# Editing a helical minibinder against a Burkholderiales cupin domain

An isoleucine, followed in its loop by a proline and an alanine, offers a small hydrophobic foothold on this cupin domain-containing protein from Burkholderiales. Our starting design is a three-helix minibinder of 73 residues. All structures and binding outcomes here are computed, and none is measured.

Target sequence: MKFTKAITNTLGMLLFVSASFTFAQSTGLARALVTQGDVSIPNREAIIDNVKVIPAGTSGWHTHPGEESTYVSDGNLVLLVAGQPERKLAAGEGFVISAGVVHNIRNEGSKSVNLISVYVVEKGKPLASPAPAPKN

Starting binder: MSEEEEEEDDELIVKAMKEAYRKAKKYKKEGNPEKIREVYRDLVDELNELYDGQFNFSYEEVVALVDYLGELQ

Folding the sequences together gives this model.
């Protein structure tokens, strides 16, 4: 999937910066915190989110400051990981994303996708950081 | 909640998004930005009401979603 590239000008930057924010954000995806707590690794925490991805929804390309282990609890998910072929995952399947690895998820179906996502990440950093789409 | 109820909700979401795209495209052609904003606000409200506040979809996410869906057409 390709997003239209933002046009950047010097003094007109405000208008085109707003368009760039649109490409960097998730769409049709929401997280609800299930639990959060300390782990034995210093300056790390565990987070469990319930994640809803409605039809056509996507996370956008992003990274986490730690490991993600995700279970697909309902629906069919498309997983994109930088440097890897696309994977399709059904309910009952899962995946692991290492810290700093650029990835994206999409719901290409007409049914919502539910995920249980477990993160073990650095405290005090954003859980997700937008990243540019990888070159392929 | 049963699988049949979730499937009905998903069908309503897809229908609502397609209708919002259609209305926004019409009002864009008519040069009516206030009506476009109203279309997207109504969709955001409907989506967040469907899930009883468990999930909070933002206006910007919904606008981007509908625009993305339109680019796939």
């Amino acid at each position: 999937m390709k997003f239209t590239k933002a046009i950047t000008n010097t003094l007109g930057m405000l208008l085109f910066v707003s368009a760039s924010f649109t490409f960097a954000q998730s769409t049709g995806l929401a997280r609800a915190l299930v639990t959060q707590g300390d782990v034995s690794i210093p300056n790390r925490e565990a987070i469990i989110d319930n994640v809803k991805v409605i039809p056509a929804g996507t996370s956008g390309w992003h990274t986490h400051p730690g490991e993600e282990s995700t279970y697909v609890s309902d629906g069919n998910l498309v997983l994109l990981v930088a440097g890897q072929p696309e994977r399709k995952l059904a309910a009952g399947e899962g995946f692991v994303i290492s810290a700093g690895v650029v990835h994206n998820i999409r719901n290409e179906g007409s049914k919502s996708v539910n995920l249980i996502s477990v993160y073990v990440v650095e405290k005090g950093k954003p859980l997700a950081s937008p990243a540019p789409a990888p070159k392929n | 909640m049963s699988e049949e109820e979730e499937e009905e909700d998903d069908e309503l979401i897809v229908k609502a998004m397609k209708e919002a795209y259609r209305k926004a495209k019409k009002y864009k052609k008519e040069g009516n930005p206030e009506k476009i904003r109203e279309v997207y606000r109504d969709l955001v409200d409907e989506l967040n009401e469907l899930y009883d506040g468990q999930f909070n979809f933002s206006y910007e996410e919904v606008v981007a979603l509908v625009d993305y869906l339109g680019e796939l057409q």

The binder's Ile13, Leu47, Tyr51, Phe57 and Leu65 gather around that isoleucine, the target's Ile54. To one side, binder helix 1 reaches the target's Lys111 and Ser112; to the other, helix 3 lies along its Ser26 and Thr27. Each round edits the parent, meaning the best design so far.

## Round 1: Q54F

Gln54, in the binder's loop between helices 2 and 3, only grazes the target's Ala32. With phenylalanine there, the modelled interaction is about as strong as before, and the parent stays. The variant cannot be placed reliably, so whether the ring finds a partner is unknown.

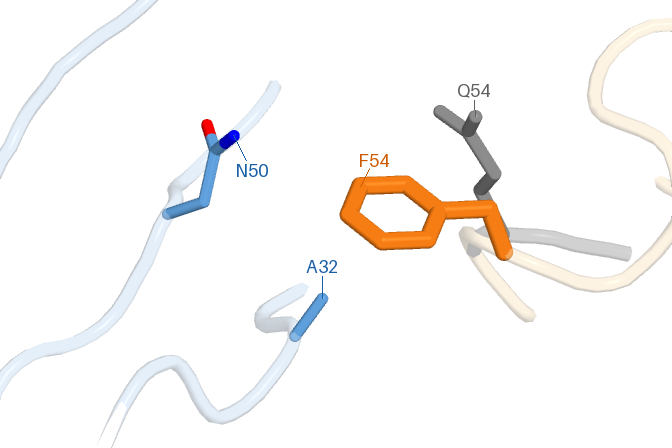
Q54F near the target's Ala32 and Asn50, with the old side chain gray, the new one orange and target residues blue. Only one of the repeated predictions is pictured each time, with dashes for its possible hydrogen bonds; the description keeps to bonds found in a majority of the models.

## Round 2: D10T/F55Y

The binder's Asp10 rests against the target's Lys111 and hydrogen-bonds to Ser112, while its Phe55 covers target residues Ala30, Ala32 and Asn50 through Lys52. Together the edits are predicted to impair binding and are dropped. The pose is uncertain. Losing the carboxylate or crowding in a hydroxyl could each be responsible.

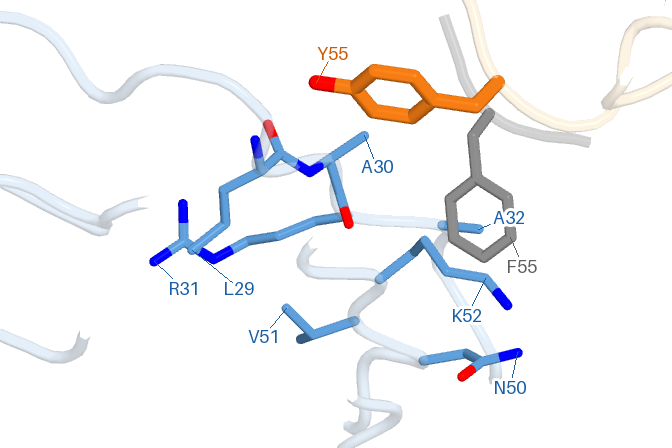
F55Y laid onto the parent's pose, by the target's Ala30, Ala32 and Lys52.

## Round 3: L47V/E71V

Leu47 in binder helix 2 leans on the target's Ile54, and Glu71 in helix 3 has no lasting target contact. This variant is predicted to bind worse, so the parent stands. No dependable pose emerges. Valine may fall short of Ile54, or two β-branched residues may unsettle their helices.

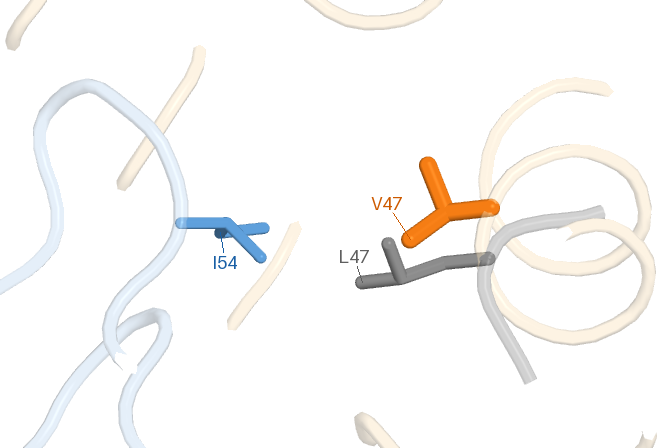
L47V beside the target's Ile54.

## Round 4: Y51H

Tyr51, also in binder helix 2, lies against the target's Lys52 and Ile54. Histidine leaves predicted binding about level and is not adopted. The smaller ring keeps Lys52 but loses Ile54, suggesting that this particular contact is dispensable in the starting design.

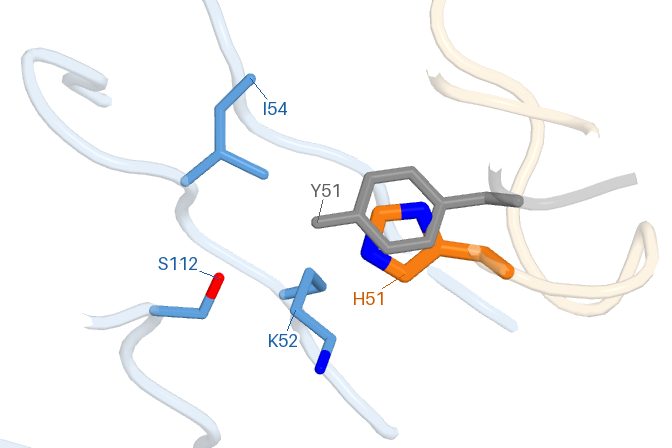
Y51H with the target's Lys52, Ile54 and Ser112.

## Round 5: E60D

Glu60 in binder helix 3 just brushes the target's Gln25. Shortening it to aspartate makes little difference to the modelled interaction, and the parent is kept. Asp60 has no steady partner, as fits a position at the rim.

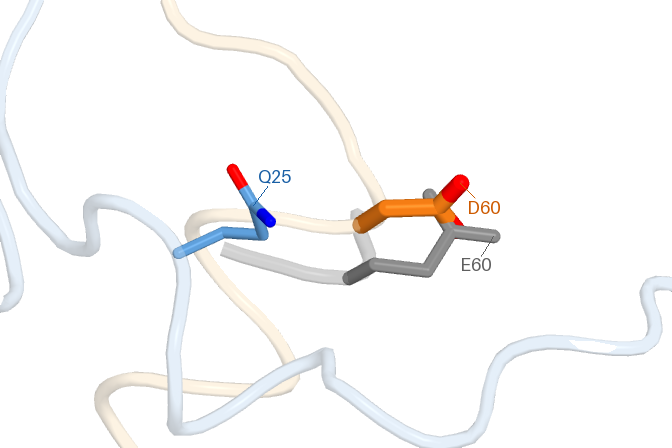
E60D near the target's Gln25.

## Round 6: V14E/F55R

These edits replace Val14, which sits on the target's Pro55 from binder helix 1, and Phe55, which covers the target strand around Ala30. The modelled interaction gets weaker, and both are discarded. There is no trustworthy pose, but putting charges on largely nonpolar surfaces is a plausible cost at either position.

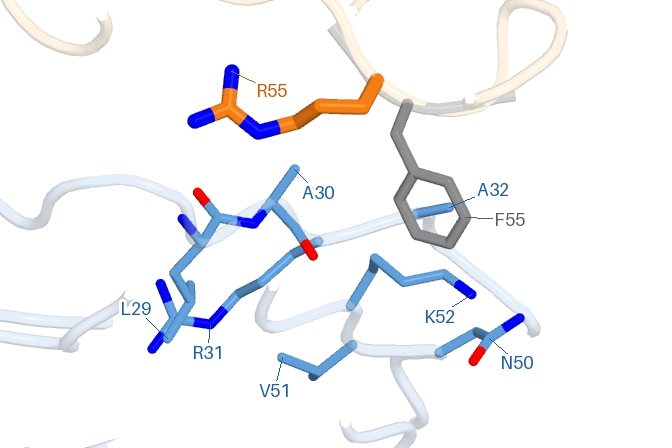
F55R laid onto the parent's pose, by the target's Ala30, Arg31 and Lys52.

## Round 7: E61F/E71K

The binder's Glu61 hydrogen-bonds to the target's Ser26 and lies against Thr27, whereas its Glu71 has no regular partner. The pair is predicted to diminish binding and is set aside. The pose is unresolved. Phenylalanine cannot make the side-chain hydrogen bond, although the charge reversal at 71 may contribute too.

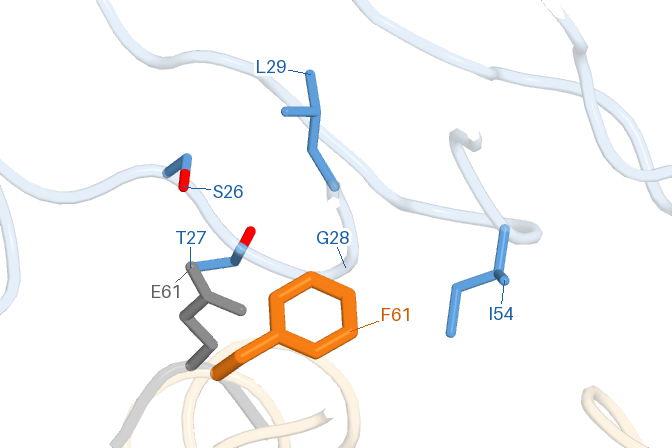
E61F laid onto the parent's pose, along the target's Ser26 through Leu29.

## Round 8: E61Q

Here the binder's Glu61, partner to the target's Ser26 and Thr27, becomes an amide of the same length. Predicted binding is essentially unchanged, so glutamate stays. Gln61 keeps the Ser26 hydrogen bond and the Thr27 packing, and adds a hydrogen bond to the target's Leu29 backbone. The negative charge appears unnecessary.

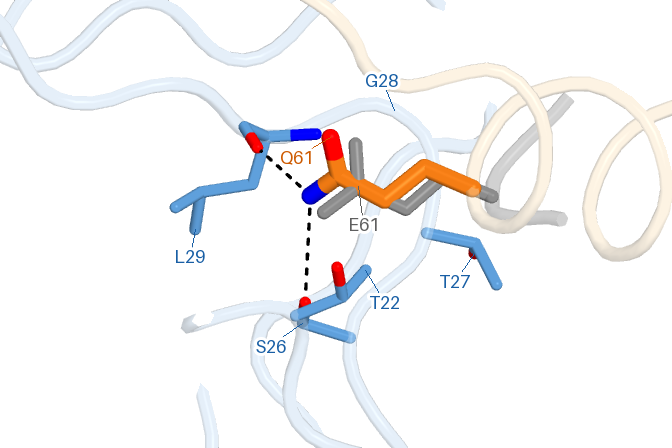
E61Q with the target's Ser26, Thr27 and Leu29.

## Round 9: E7D

Glu7 in binder helix 1 makes only glancing contact with the target's Lys111. The aspartate variant is predicted to bind about equally well and is not taken forward. Its placement is doubtful, though a neutral result is reasonable for a peripheral edit that preserves charge.

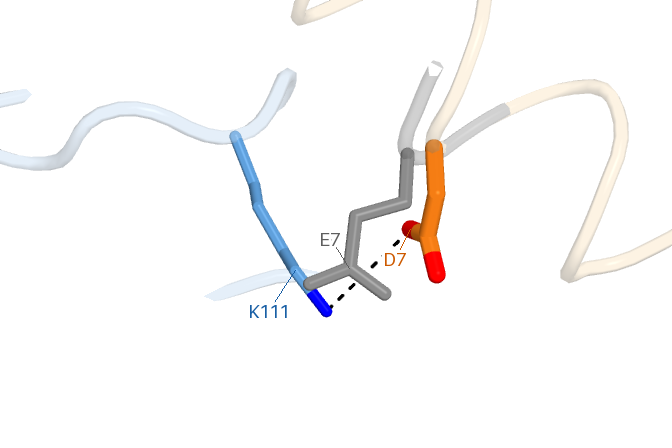
E7D near the target's Lys111.

## Round 10: V14L/L47Y

The binder's Val14 and Leu47 touch the target's Pro55 and Ile54, respectively. Enlarging both is predicted to impair binding, and the parent remains. Without a reliable pose, crowding is only a guess, and the cost cannot be assigned to either edit.

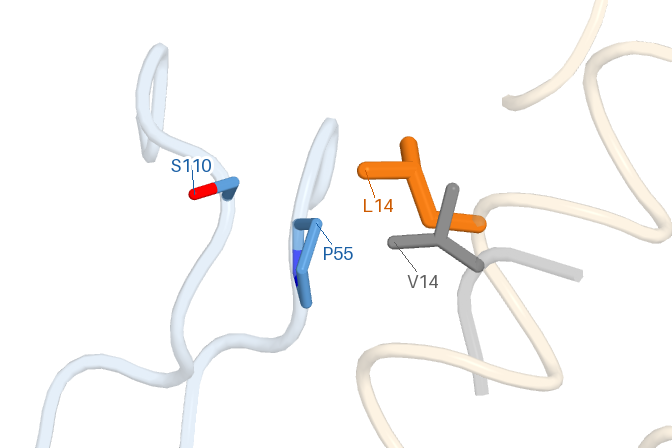
V14L beside the target's Pro55 and Ser110.

## Round 11: A64Q

Ala64 in binder helix 3 presents its methyl group to the target's Thr27. With glutamine, the modelled interaction gets stronger, and this design becomes the parent.

Gln64 still rests on Thr27, but the pose shifts. The binder's Phe55 leaves the target's Ala32 and picks up Gly28, Leu29 and Ile54. Meanwhile, binder Leu47 loses target Ile54, and binder Tyr51 loses target Lys52. The longer side chain may favor a seating that brings Phe55 closer to the hydrophobic center.

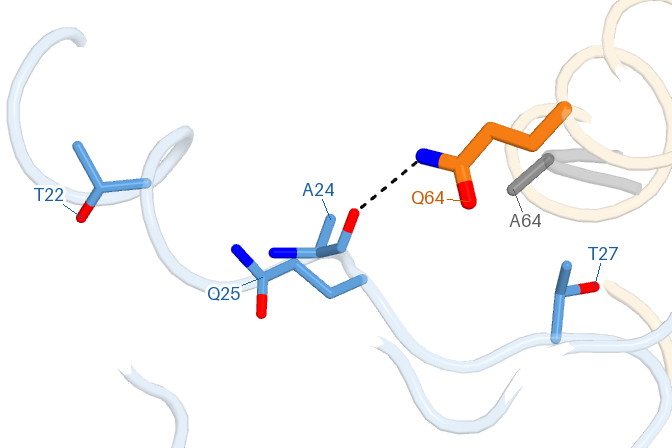
A64Q with the target's Ala24, Gln25 and Thr27.

## Round 12: L65R

In the new parent, Leu65 of helix 3 spans the target's Thr27 and Ala56. Arginine is predicted to diminish binding and is not retained.

Arg65 keeps Ala56 but loses Thr27 and comes close to the target's Arg106. The pose moves, separating binder Met17 from target Pro55 and binder Tyr68 from target Ala56, and breaking the backbone hydrogen bond between binder Glu61 and Thr27. Charge repulsion and lost packing probably both count.

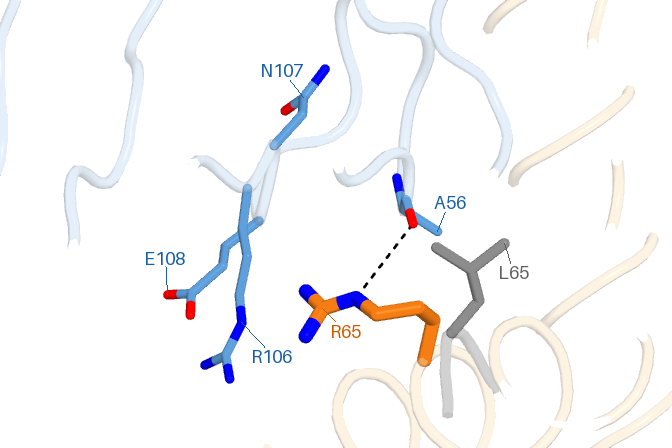
L65R with the parent laid onto the new pose, near the target's Ala56, Arg106 and Glu108.

## Round 13: F57S

Phe57, in the binder's loop, lies over the target's Gly28 and Ile54. The serine variant is predicted to bind worse and is dropped. Its pose is uncertain, but a small polar side chain would likely leave a gap where the ring covered the glycine and met the isoleucine.

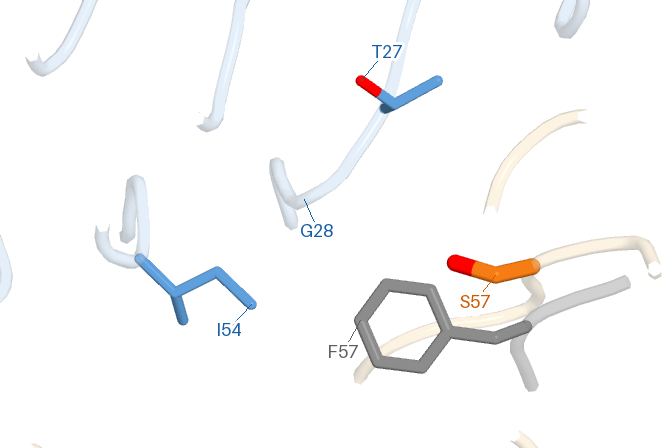
F57S with the target's Thr27, Gly28 and Ile54.

## Round 14: E61D

The binder's Glu61 now packs against the target's Thr27, with a backbone hydrogen bond between them. On shortening it to aspartate, the modelled interaction gets weaker, so glutamate stays.

Asp61 keeps the packing but loses the hydrogen bond. The binder's Leu47, Tyr51 and Phe55 also regain the contacts they lost in round 11, and Phe55 gives up its new ones. Since glutamine was tolerated in the earlier parent, reach may matter more here than charge.

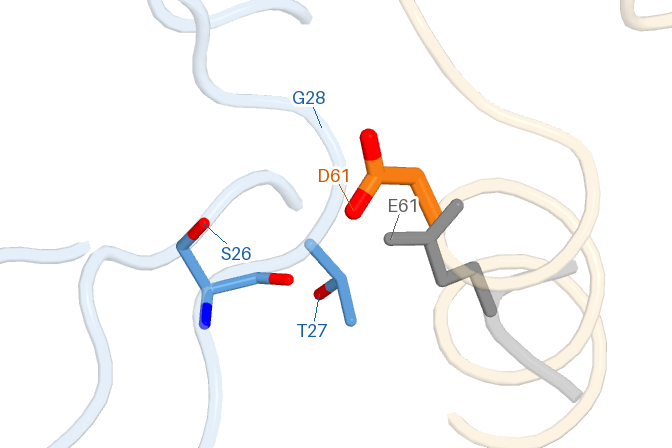
E61D beside the target's Ser26, Thr27 and Gly28.

## Round 15: F57Y/L65W

The binder's Phe57 covers the target's Gly28 and Ile54, and its Leu65 sits between the target's Thr27 and Ala56. Enlarging both is predicted to impair binding severely, and neither edit is kept. No convincing pose is found. This central region may have little room for an added hydroxyl or an indole, but their effects cannot be separated.

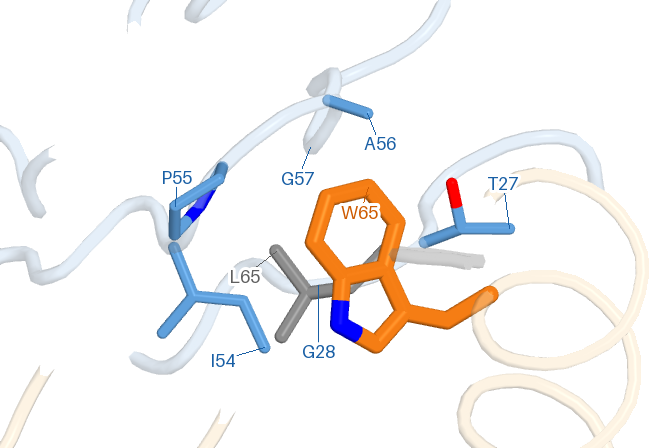
L65W among the target's Thr27, Ile54, Pro55 and Ala56.

## Round 16: Q54L

The binder's Gln54 is now in faint contact with the target's Ala30. With leucine the design is predicted to bind far worse, and the parent holds. The pose is unreliable, and so slight a contact does not explain the loss. Phenylalanine was neutral in the starting design, so the effect may depend on the parent or on side-chain shape.

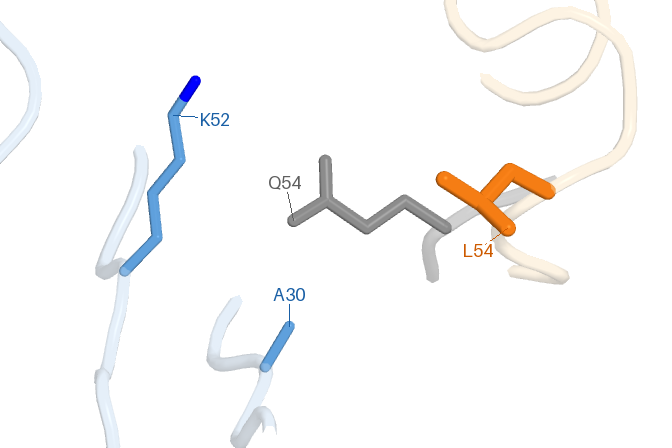
Q54L laid onto the parent's pose, near the target's Ala30 and Lys52.

## Round 17: M17L/Y68N

Met17 in binder helix 1 rests on the target's Pro55. Tyr68 in binder helix 3 lies against the target's Ala56 and Arg106, hydrogen-bonding to Arg106 and Glu108. The pair is predicted to boost binding greatly, and both edits are carried forward.

Leu17 only skims Pro55 and Ala56, while the binder's Ile13 gains Pro55. Asn68 gives up Arg106 and Glu108, stays against Ala56 and hydrogen-bonds to its backbone. The smaller residues may let both helices settle around this loop, though neither edit is tested alone.

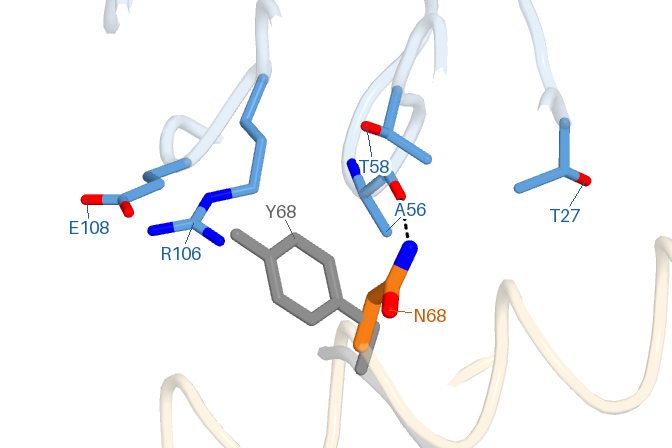
Y68N with the target's Ala56, Arg106 and Glu108.

## The final design

The best design overall carries M17L/A64Q/Y68N. It is predicted to bind far better than the start, and its interface is modelled with confidence.

Final binder: MSEEEEEEDDELIVKALKEAYRKAKKYKKEGNPEKIREVYRDLVDELNELYDGQFNFSYEEVVQLVDNLGELQ

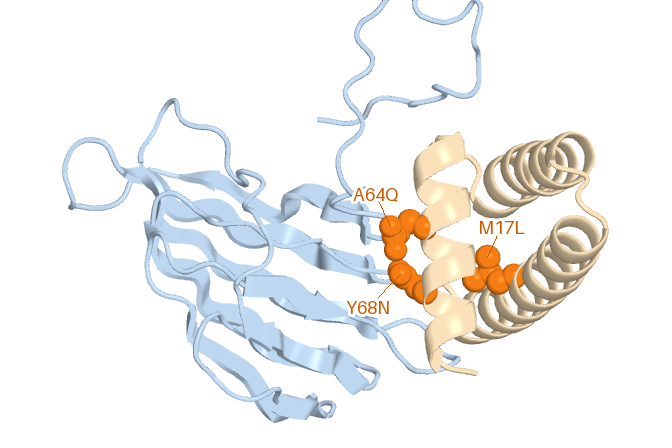
The final complex, with the target pale blue, the binder pale orange and side chains that differ from the start as orange spheres.

## What this target wants

The predictions favor hydrophobic cover for the target's Ile54, Pro55 and Ala56, supplied by the binder's Ile13, Val14, Tyr51, Phe55, Phe57 and Leu65. Single edits support keeping a ring at 57 and leucine at 65. Support for Val14 and Phe55 comes from their contacts and from paired edits.

Along binder helix 3, they favor long polar side chains at 61 and 64 beside the target's Thr27; the final Gln64 also reaches its Ala24. They favor Asn68, bonded to the target's Ala56 backbone, in combination with Leu17.

Polar contacts complete the final model. Binder Asp10 hydrogen-bonds to target Ser112, and binder Gln54 to target Lys52. The binder's Glu6 forms a salt bridge with Lys52 and a hydrogen bond with the target's Asn114, despite the target's Asp74 nearby.

The predictions disfavor serine at binder position 57, aspartate at 61, leucine at 54, and arginine at 65, where it approaches the target's Arg106. They also disfavor enlarging 57 and 65, or 14 and 47, together. Shortening the rim glutamates at 7 and 60 makes little predicted difference.